The target is a UPF0033 domain-containing protein, and the chain studied here may represent only one domain of it.

Target sequence: MAERQKIDARGAFCPGPLMELIAALKLASIGDEVDVWSSDKGSASDIPAWCAKVGHSVVETSEHDGYWSVVVRKAK

The starting binder, a helical miniprotein of 77 residues: SMDEAIRIIAEFFEKLRRRLKSGSIDDTVRELERKIEENPELRELFSEIADITYDRYVKKSGNEELARFFLYMRRNR

This is the structural model for those sequences.
Amino acid sequence: MAERQKIDARGAFCPGPLMELIAALKLASIGDEVDVWSSDKGSASDIPAWCAKVGHSVVETSEHDGYWSVVVRKAK
Amino acid sequence: SMDEAIRIIAEFFEKLRRRLKSGSIDDTVRELERKIEENPELRELFSEIADITYDRYVKKSGNEELARFFLYMRRNR
């Protein structure tokens, strides 16, 4: 079922948050969403870049106080 | 095998971060190269990661060994 999994990767260094997303997507179904939190600005840009490269969707991004949220939908 | 690829890449970057201070990454790079030969999923995934992290790891560090390795991985994808 399409549910939004949360990954709290705040405090991890690049490319740690992206690697956690990749691991979660491996276990996810097409259409599932994963919300990744990172306090590293580079990671917040790496995730959309990787998604565009491999063909996943970025549903939304949010900037918060001290961290970013990037929501990814598994497309394939 | 994808689980293994993910773990190997994470370990590579952790070792890289620590060893950039010591001035030599030859063993770390060679270890990854050997594993890539045995695992096509690792090669593909690392090429993707290297492509998007080049500016942060190579540009900021100025490390020529790392630049040559990342560029090689991008071209031999």

The site on the target comprises a loop (Phe13, Cys14, Pro15) and a helical surface where nonpolar Leu18, Met19, Ile22, Ala23 and Trp50 lie among charged Glu20, Lys26, Asp46 and Lys53. The binder faces it with helices 1 and 3. All structures and binding effects described here are computed, and none has been measured in a laboratory. Each variant is made from the best design so far, called the template, and compared with it.

E48K is predicted to leave the stability of the complex about unchanged. Binder Glu48, in helix 3, hydrogen-bonds to target Trp50 and rests against target Lys53. Lysine touches both residues without the hydrogen bond, which suggests that neither this bond nor the negative charge is essential. The starting design remains the template.

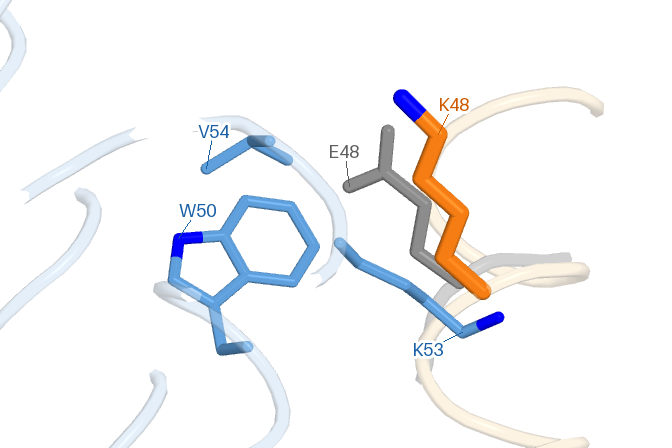
E48K beside target Trp50, Lys53 and Val54, with the old side chain in gray, the new one in orange and target residues in blue. The close-ups each come from a single predicted structure, whose polar contacts are dashed; the description keeps to bonds found in a majority of the models.

Per the model, Y57L probably leaves recognition of the target intact. Binder Tyr57, in helix 3, lies against target Cys14 and hydrogen-bonds to its backbone. Leucine keeps only the packing, which appears to be sufficient here. The template retains tyrosine.

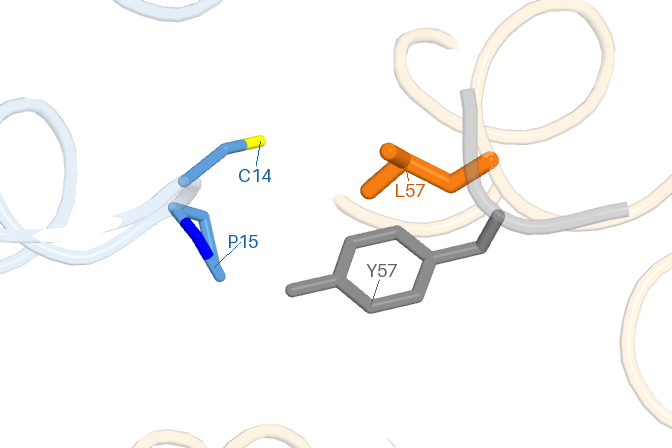
Y57L beside target Cys14 and Pro15.

The combination F13W, R17L and I52M is flagged for a large predicted loss of affinity. In the template, binder Phe13 and Arg17 meet target Pro15 and Phe13, respectively, while binder Ile52 sits against target Asp46, Ala49 and Trp50. The variant cannot be placed reliably on the target, so no single contact can be blamed, and it is discarded.

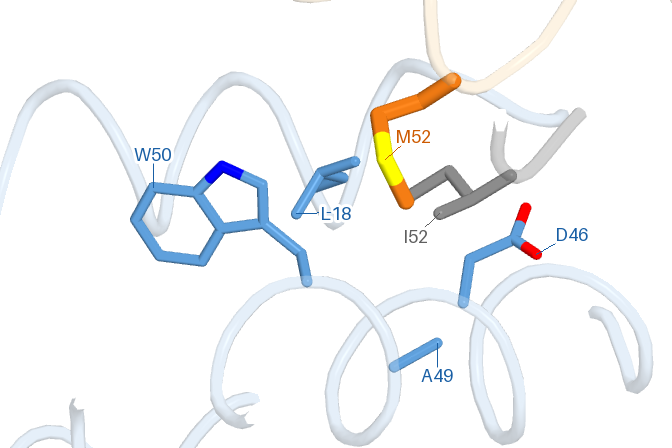
I52M among target Leu18, Asp46, Ala49 and Trp50.

F13Y, R17E and L45K together are computed to be strongly unfavorable. The first two add a hydroxyl and reverse a charge opposite the target loop. The third puts a charge where binder Leu45 grazes target Met19, Ile22 and Trp50. Added polarity may suit these nonpolar surfaces poorly, but no dependable binding mode emerges to confirm this. The template stands.

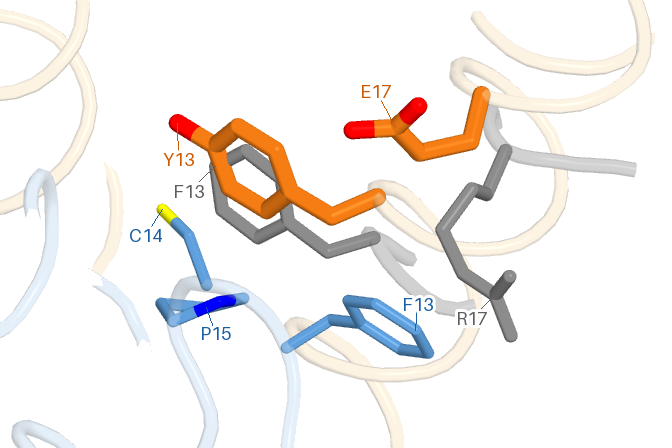
F13Y and R17E near target Phe13, Cys14 and Pro15.

L45G with I49L is predicted to destabilize the complex severely. Binder Ile49 normally nestles against target Pro15, Leu18 and Met19. Leucine branches differently, while glycine at position 45 removes a neighboring side chain and may loosen helix 3. Either could contribute, but the bound arrangement is uncertain, and neither mutation is kept.

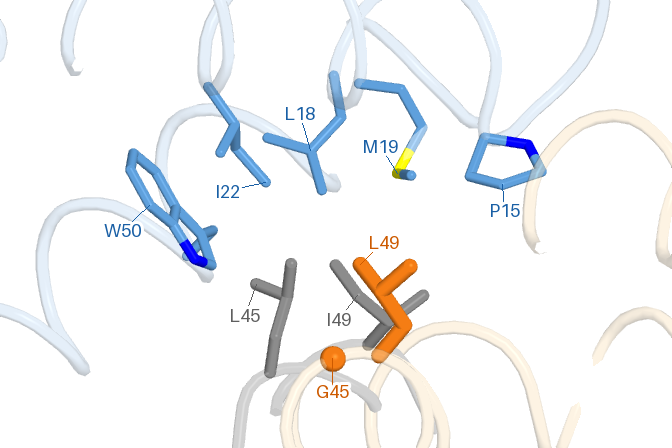
I49L and L45G facing target Pro15, Leu18, Met19, Ile22 and Trp50.

According to the model, A10N with E48D probably enhances recognition of the target. Binder Ala10 has no persistent partner, whereas the longer asparagine reaches target Met19. Binder Asp48 stays against target Lys53 but gives up the hydrogen bond to Trp50, which again appears dispensable. Binder Ile52 and Thr53 also gain contact with target Lys53 and Cys14, respectively. The contributions of the two mutations cannot be separated, and both enter the template.

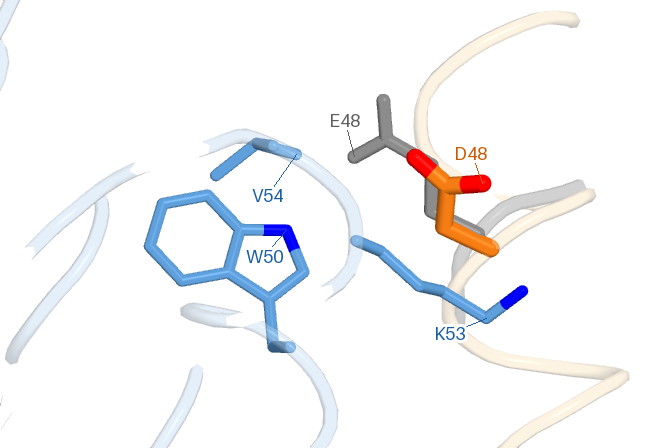
E48D beside target Trp50, Lys53 and Val54.

M2E with R56D carries a flag for a steep drop in predicted affinity. Binder Met2 leans on target Lys26. Binder Arg56 touches target Cys14, hydrogen-bonds to the Gly42 backbone and forms a salt bridge with Asp46. Aspartate would face that acid with a like charge, a plausible source of harm, although the variant has no trustworthy placement and M2E may share responsibility. Both mutations are dropped.

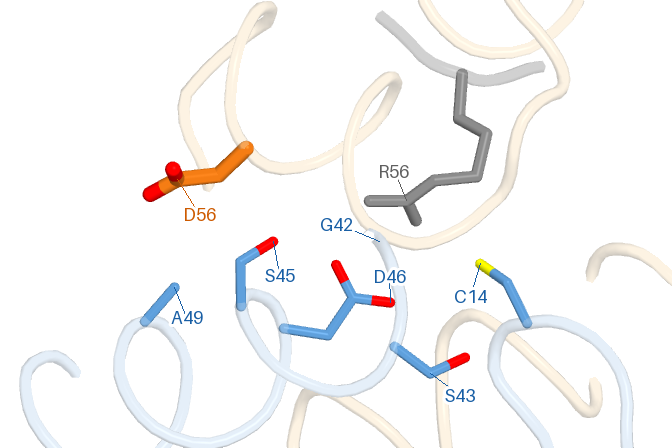
R56D, with the variant laid onto the template's pose, near target Cys14, Gly42, Ser45 and Asp46.

I49G with Y57F is modelled as highly unfavorable. Glycine removes the side chain that meets target Pro15, Leu18 and Met19, and phenylalanine lacks the hydroxyl that bonds to target Cys14. No convincing complex results. Because Y57L loses the same hydrogen bond without evident cost, I49G is the likelier cause. The template is unchanged.

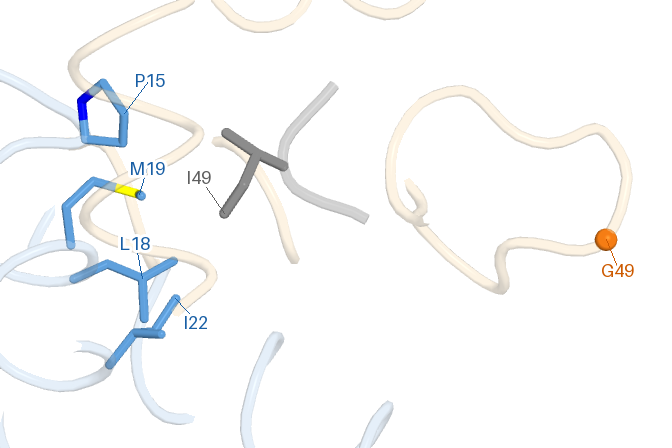
I49G, with the variant laid onto the template's pose, facing target Pro15, Leu18, Met19 and Ile22.

N10A, L20I and I49V are together expected to destabilize the complex. Returning to alanine removes the contact of position 10 with target Met19, and the smaller valine at 49 holds target Pro15 but no longer reaches Leu18 or Met19. Binder position 20 has no lasting target contact in either form. Thinner coverage of the nonpolar patch is a reasonable explanation, and the variant is set aside.

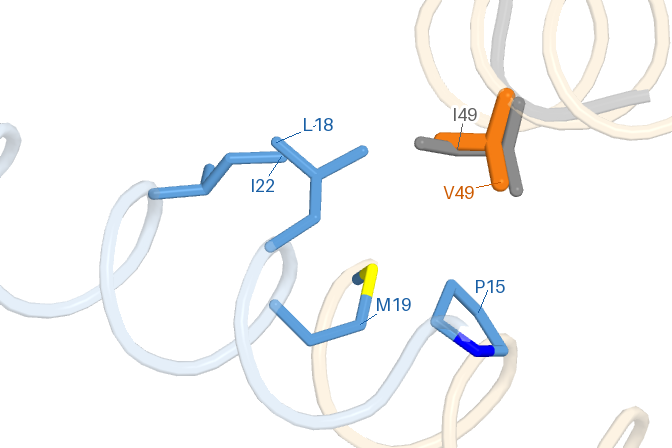
I49V facing target Pro15, Leu18, Met19 and Ile22.

In the model, I6L, I52E and R56L jointly appear to impair recognition. Binder Leu6 keeps target Met19 but loses Ile22 and Ala23. Binder Leu56 keeps only target Cys14, forfeiting the bonds to Gly42 and Asp46. Binder Glu52 gains a salt bridge to target Lys53, yet brings its charge against Leu18 and Asp46. The losses seem to outweigh the new contacts here and elsewhere, and the template stays.

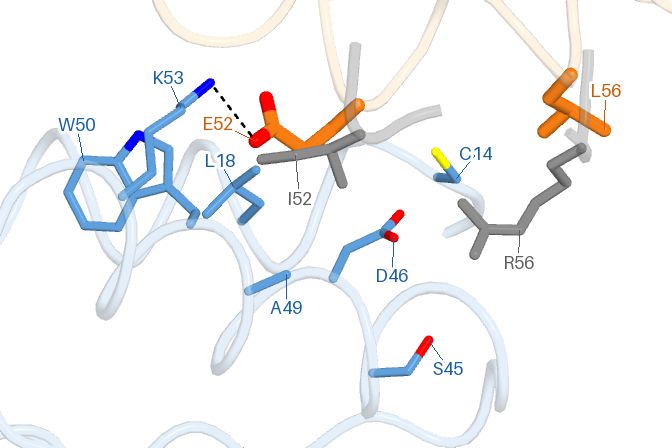
I52E and R56L among target Cys14, Leu18, Asp46, Trp50 and Lys53.

The combination D3R, E4R and V29I is flagged for a predicted gain in affinity. Binder Asp3 pairs with target Lys26, whereas arginine pairs with target Glu20, and Lys26 finds a new partner in binder Glu44. Packing shifts too: binder Met2 and Leu45 gain target Ala23 and Met19, respectively, as binder Ile6 and Asn10 lose some contact. Positions 4 and 29 do not regularly touch the target, so the rearranged salt bridges are an attractive explanation, but D3R is not tested alone. All three mutations are carried forward.

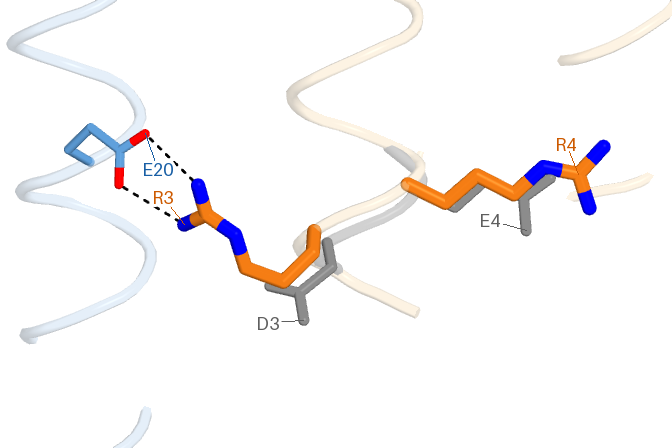
D3R and E4R near target Glu20, with the old binder laid onto the new pose.

D27E has essentially no predicted effect. Neither acid at this helix 2 position engages the target consistently, and the charge is conserved. The template keeps aspartate.

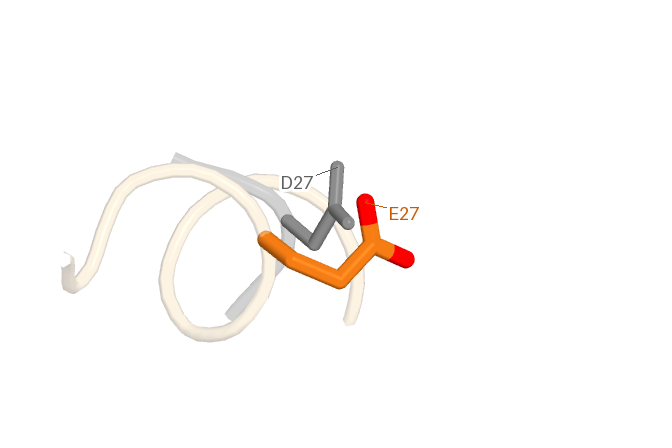
D27E, with no target residue close enough to be drawn.

F13H is predicted to destabilize the complex. Both rings rest on target Pro15, so the contacts alone do not explain the difference. The larger, more hydrophobic phenyl ring is presumably the better partner for proline, and it is retained.

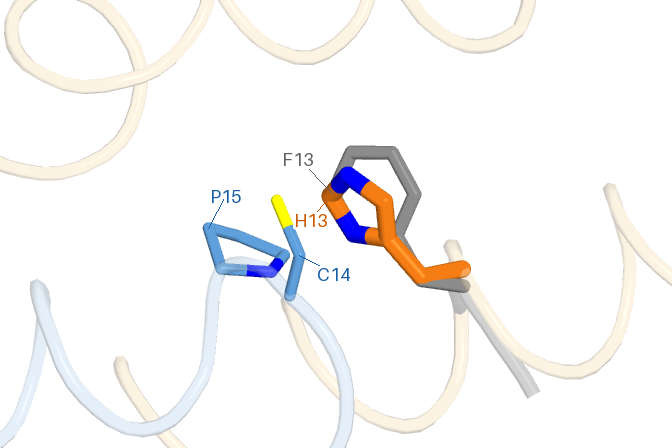
F13H beside target Cys14 and Pro15.

Per the model, N10R probably impairs recognition. In the current template, binder Asn10 only brushes target Gly16 and Met19, and arginine merely skims Met19. The long, charged side chain finds no salt bridge, but such faint contacts offer little explanation. Asparagine stays.

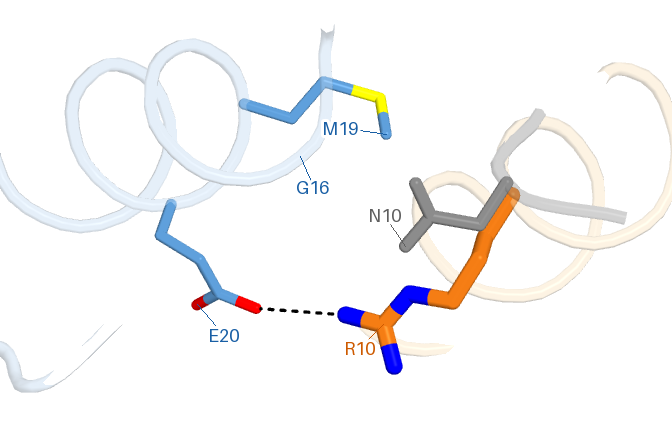
N10R near target Gly16, Met19 and Glu20.

L32F is flagged for a rise in computed affinity. This helix 2 position makes no sustained target contact before or after, although binder Met2 newly reaches target Ile22. The effect is probably indirect, perhaps through altered packing among the binder's helices. The variant becomes the template.

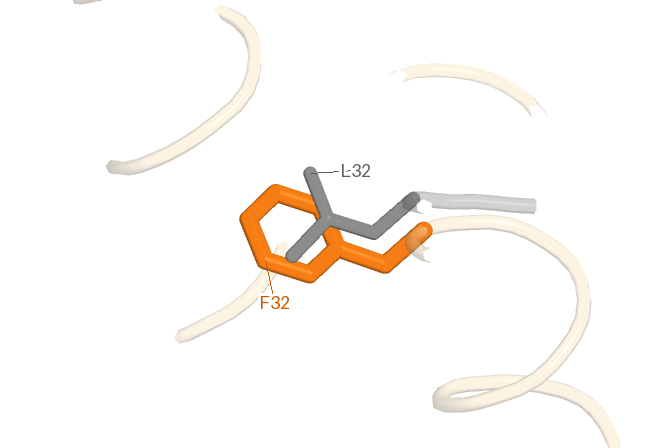
L32F, with no target residue near enough to appear.

F13H, E33A and A67E together are predicted to be very unfavorable. Histidine still meets target Pro15, and binder positions 33 and 67 stay out of regular contact. Despite some new packing elsewhere, helix 3 loses the salt bridge from Asp51 to target Lys53, the contact of Thr53 with target Pro15 and the hydrogen bond from Arg56 to target Gly42. The penalty exceeds that of F13H alone on the earlier template, so the other mutations may act indirectly. None is adopted.

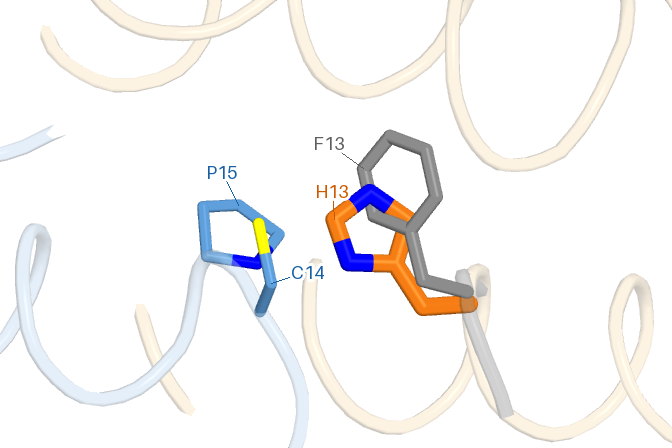
F13H next to target Cys14 and Pro15.

I6E, R17N and R56N are together computed to destabilize the complex greatly. Binder Glu6 pairs with target Lys26 but places a charge against Met19 and Ile22. Binder Asn17 hardly reaches the loop where arginine contacts target Phe13 and bonds to the Cys14 backbone. Binder Asn56 hydrogen-bonds to target Ser45 and Asp46 but cannot form a salt bridge, and binder Arg3 also parts from target Glu20. The shorter, neutral amides may be poor substitutes for arginine, though I6E could matter as well. The template is retained.

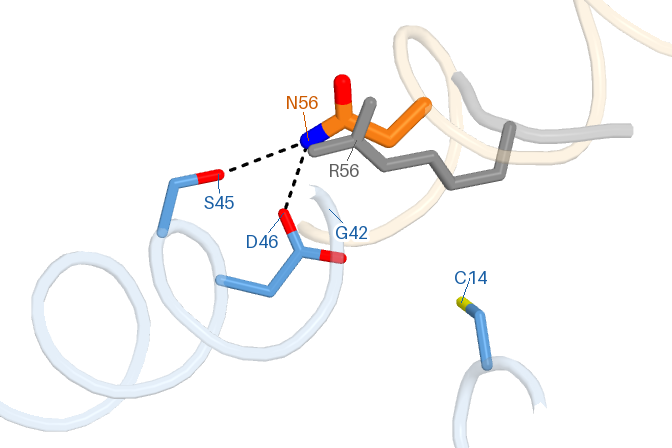
R56N among target Cys14, Gly42, Ser45 and Asp46.

The model indicates that F13Y with I49L probably weakens recognition. Tyrosine stays on target Pro15, while leucine at 49 moves to target Met19 and leaves the isoleucine's partners, Pro15 and Leu18. Among other shifts, binder Arg3 loses its salt bridge to target Glu20. Either the hydroxyl or the altered branching could be responsible, and neither is kept.

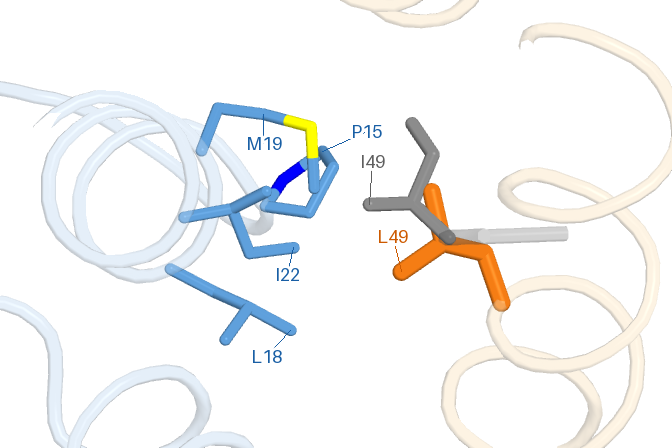
I49L facing target Pro15, Leu18, Met19 and Ile22.

I8V with F13H is flagged for a large loss of predicted affinity. Histidine again lies on target Pro15, position 8 has no enduring target contact, and binder Thr53 slips off Pro15. These modest changes do not account for the size of the loss, although a smaller residue at 8 might weaken the binder's own packing. The variant is not adopted.

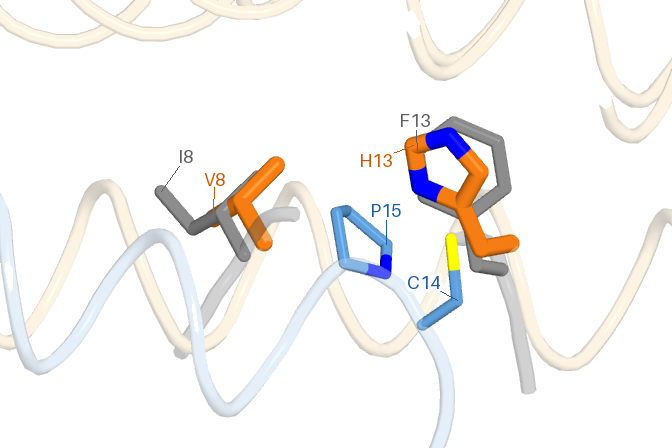
F13H and I8V, shown with target Cys14 and Pro15.

The best design overall is the template established by L32F. It carries D3R, E4R, A10N, V29I, L32F and E48D, and it is predicted to be far better than the starting binder, with a confidently modelled interface.

Final sequence: SMRRAIRIINEFFEKLRRRLKSGSIDDTIREFERKIEENPELRELFSDIADITYDRYVKKSGNEELARFFLYMRRNR

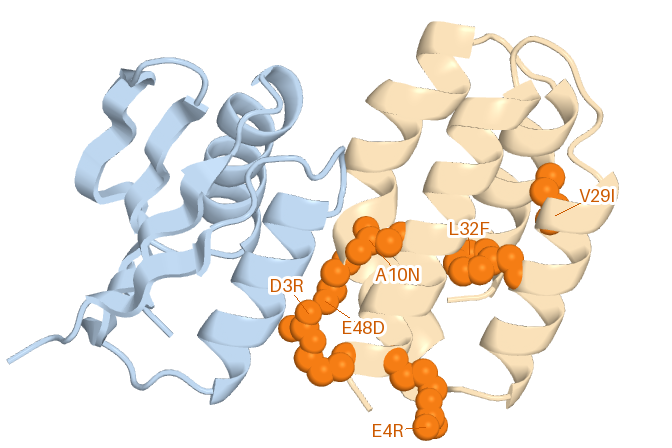
The whole final complex, with the target in pale blue, the binder in pale orange and the side chains that differ from the start as orange spheres.

For this target, the predictions favor a nonpolar center bordered by complementary charges. At the center, binder Phe13 supplies a hydrophobic ring for target Pro15, and binder Ile49 a branched side chain for target Pro15 and Leu18. Binder Met2, Ile6, Ile9 and Leu45 cover the target surface around Met19, Ile22 and Ala23, and binder position 52 remains isoleucine. At the border, the favored design uses long arginine side chains at 56 for target Gly42, Ser45 and Asp46, at 17 for the target loop and at 3 for target Glu20. Acids at binder positions 44 and 51 pair with target Lys26 and Lys53. Away from the interface, phenylalanine is preferred to leucine at binder position 32.

The hydrogen bonds made by binder positions 48 and 57 appear optional. The predictions disfavor histidine at 13 and arginine at 10, each tested alone. On the less direct evidence of combined mutations, they also argue against shrinking or reshaping binder Ile49, replacing Arg17 or Arg56, and putting charges at nonpolar positions 2, 6, 45 and 52.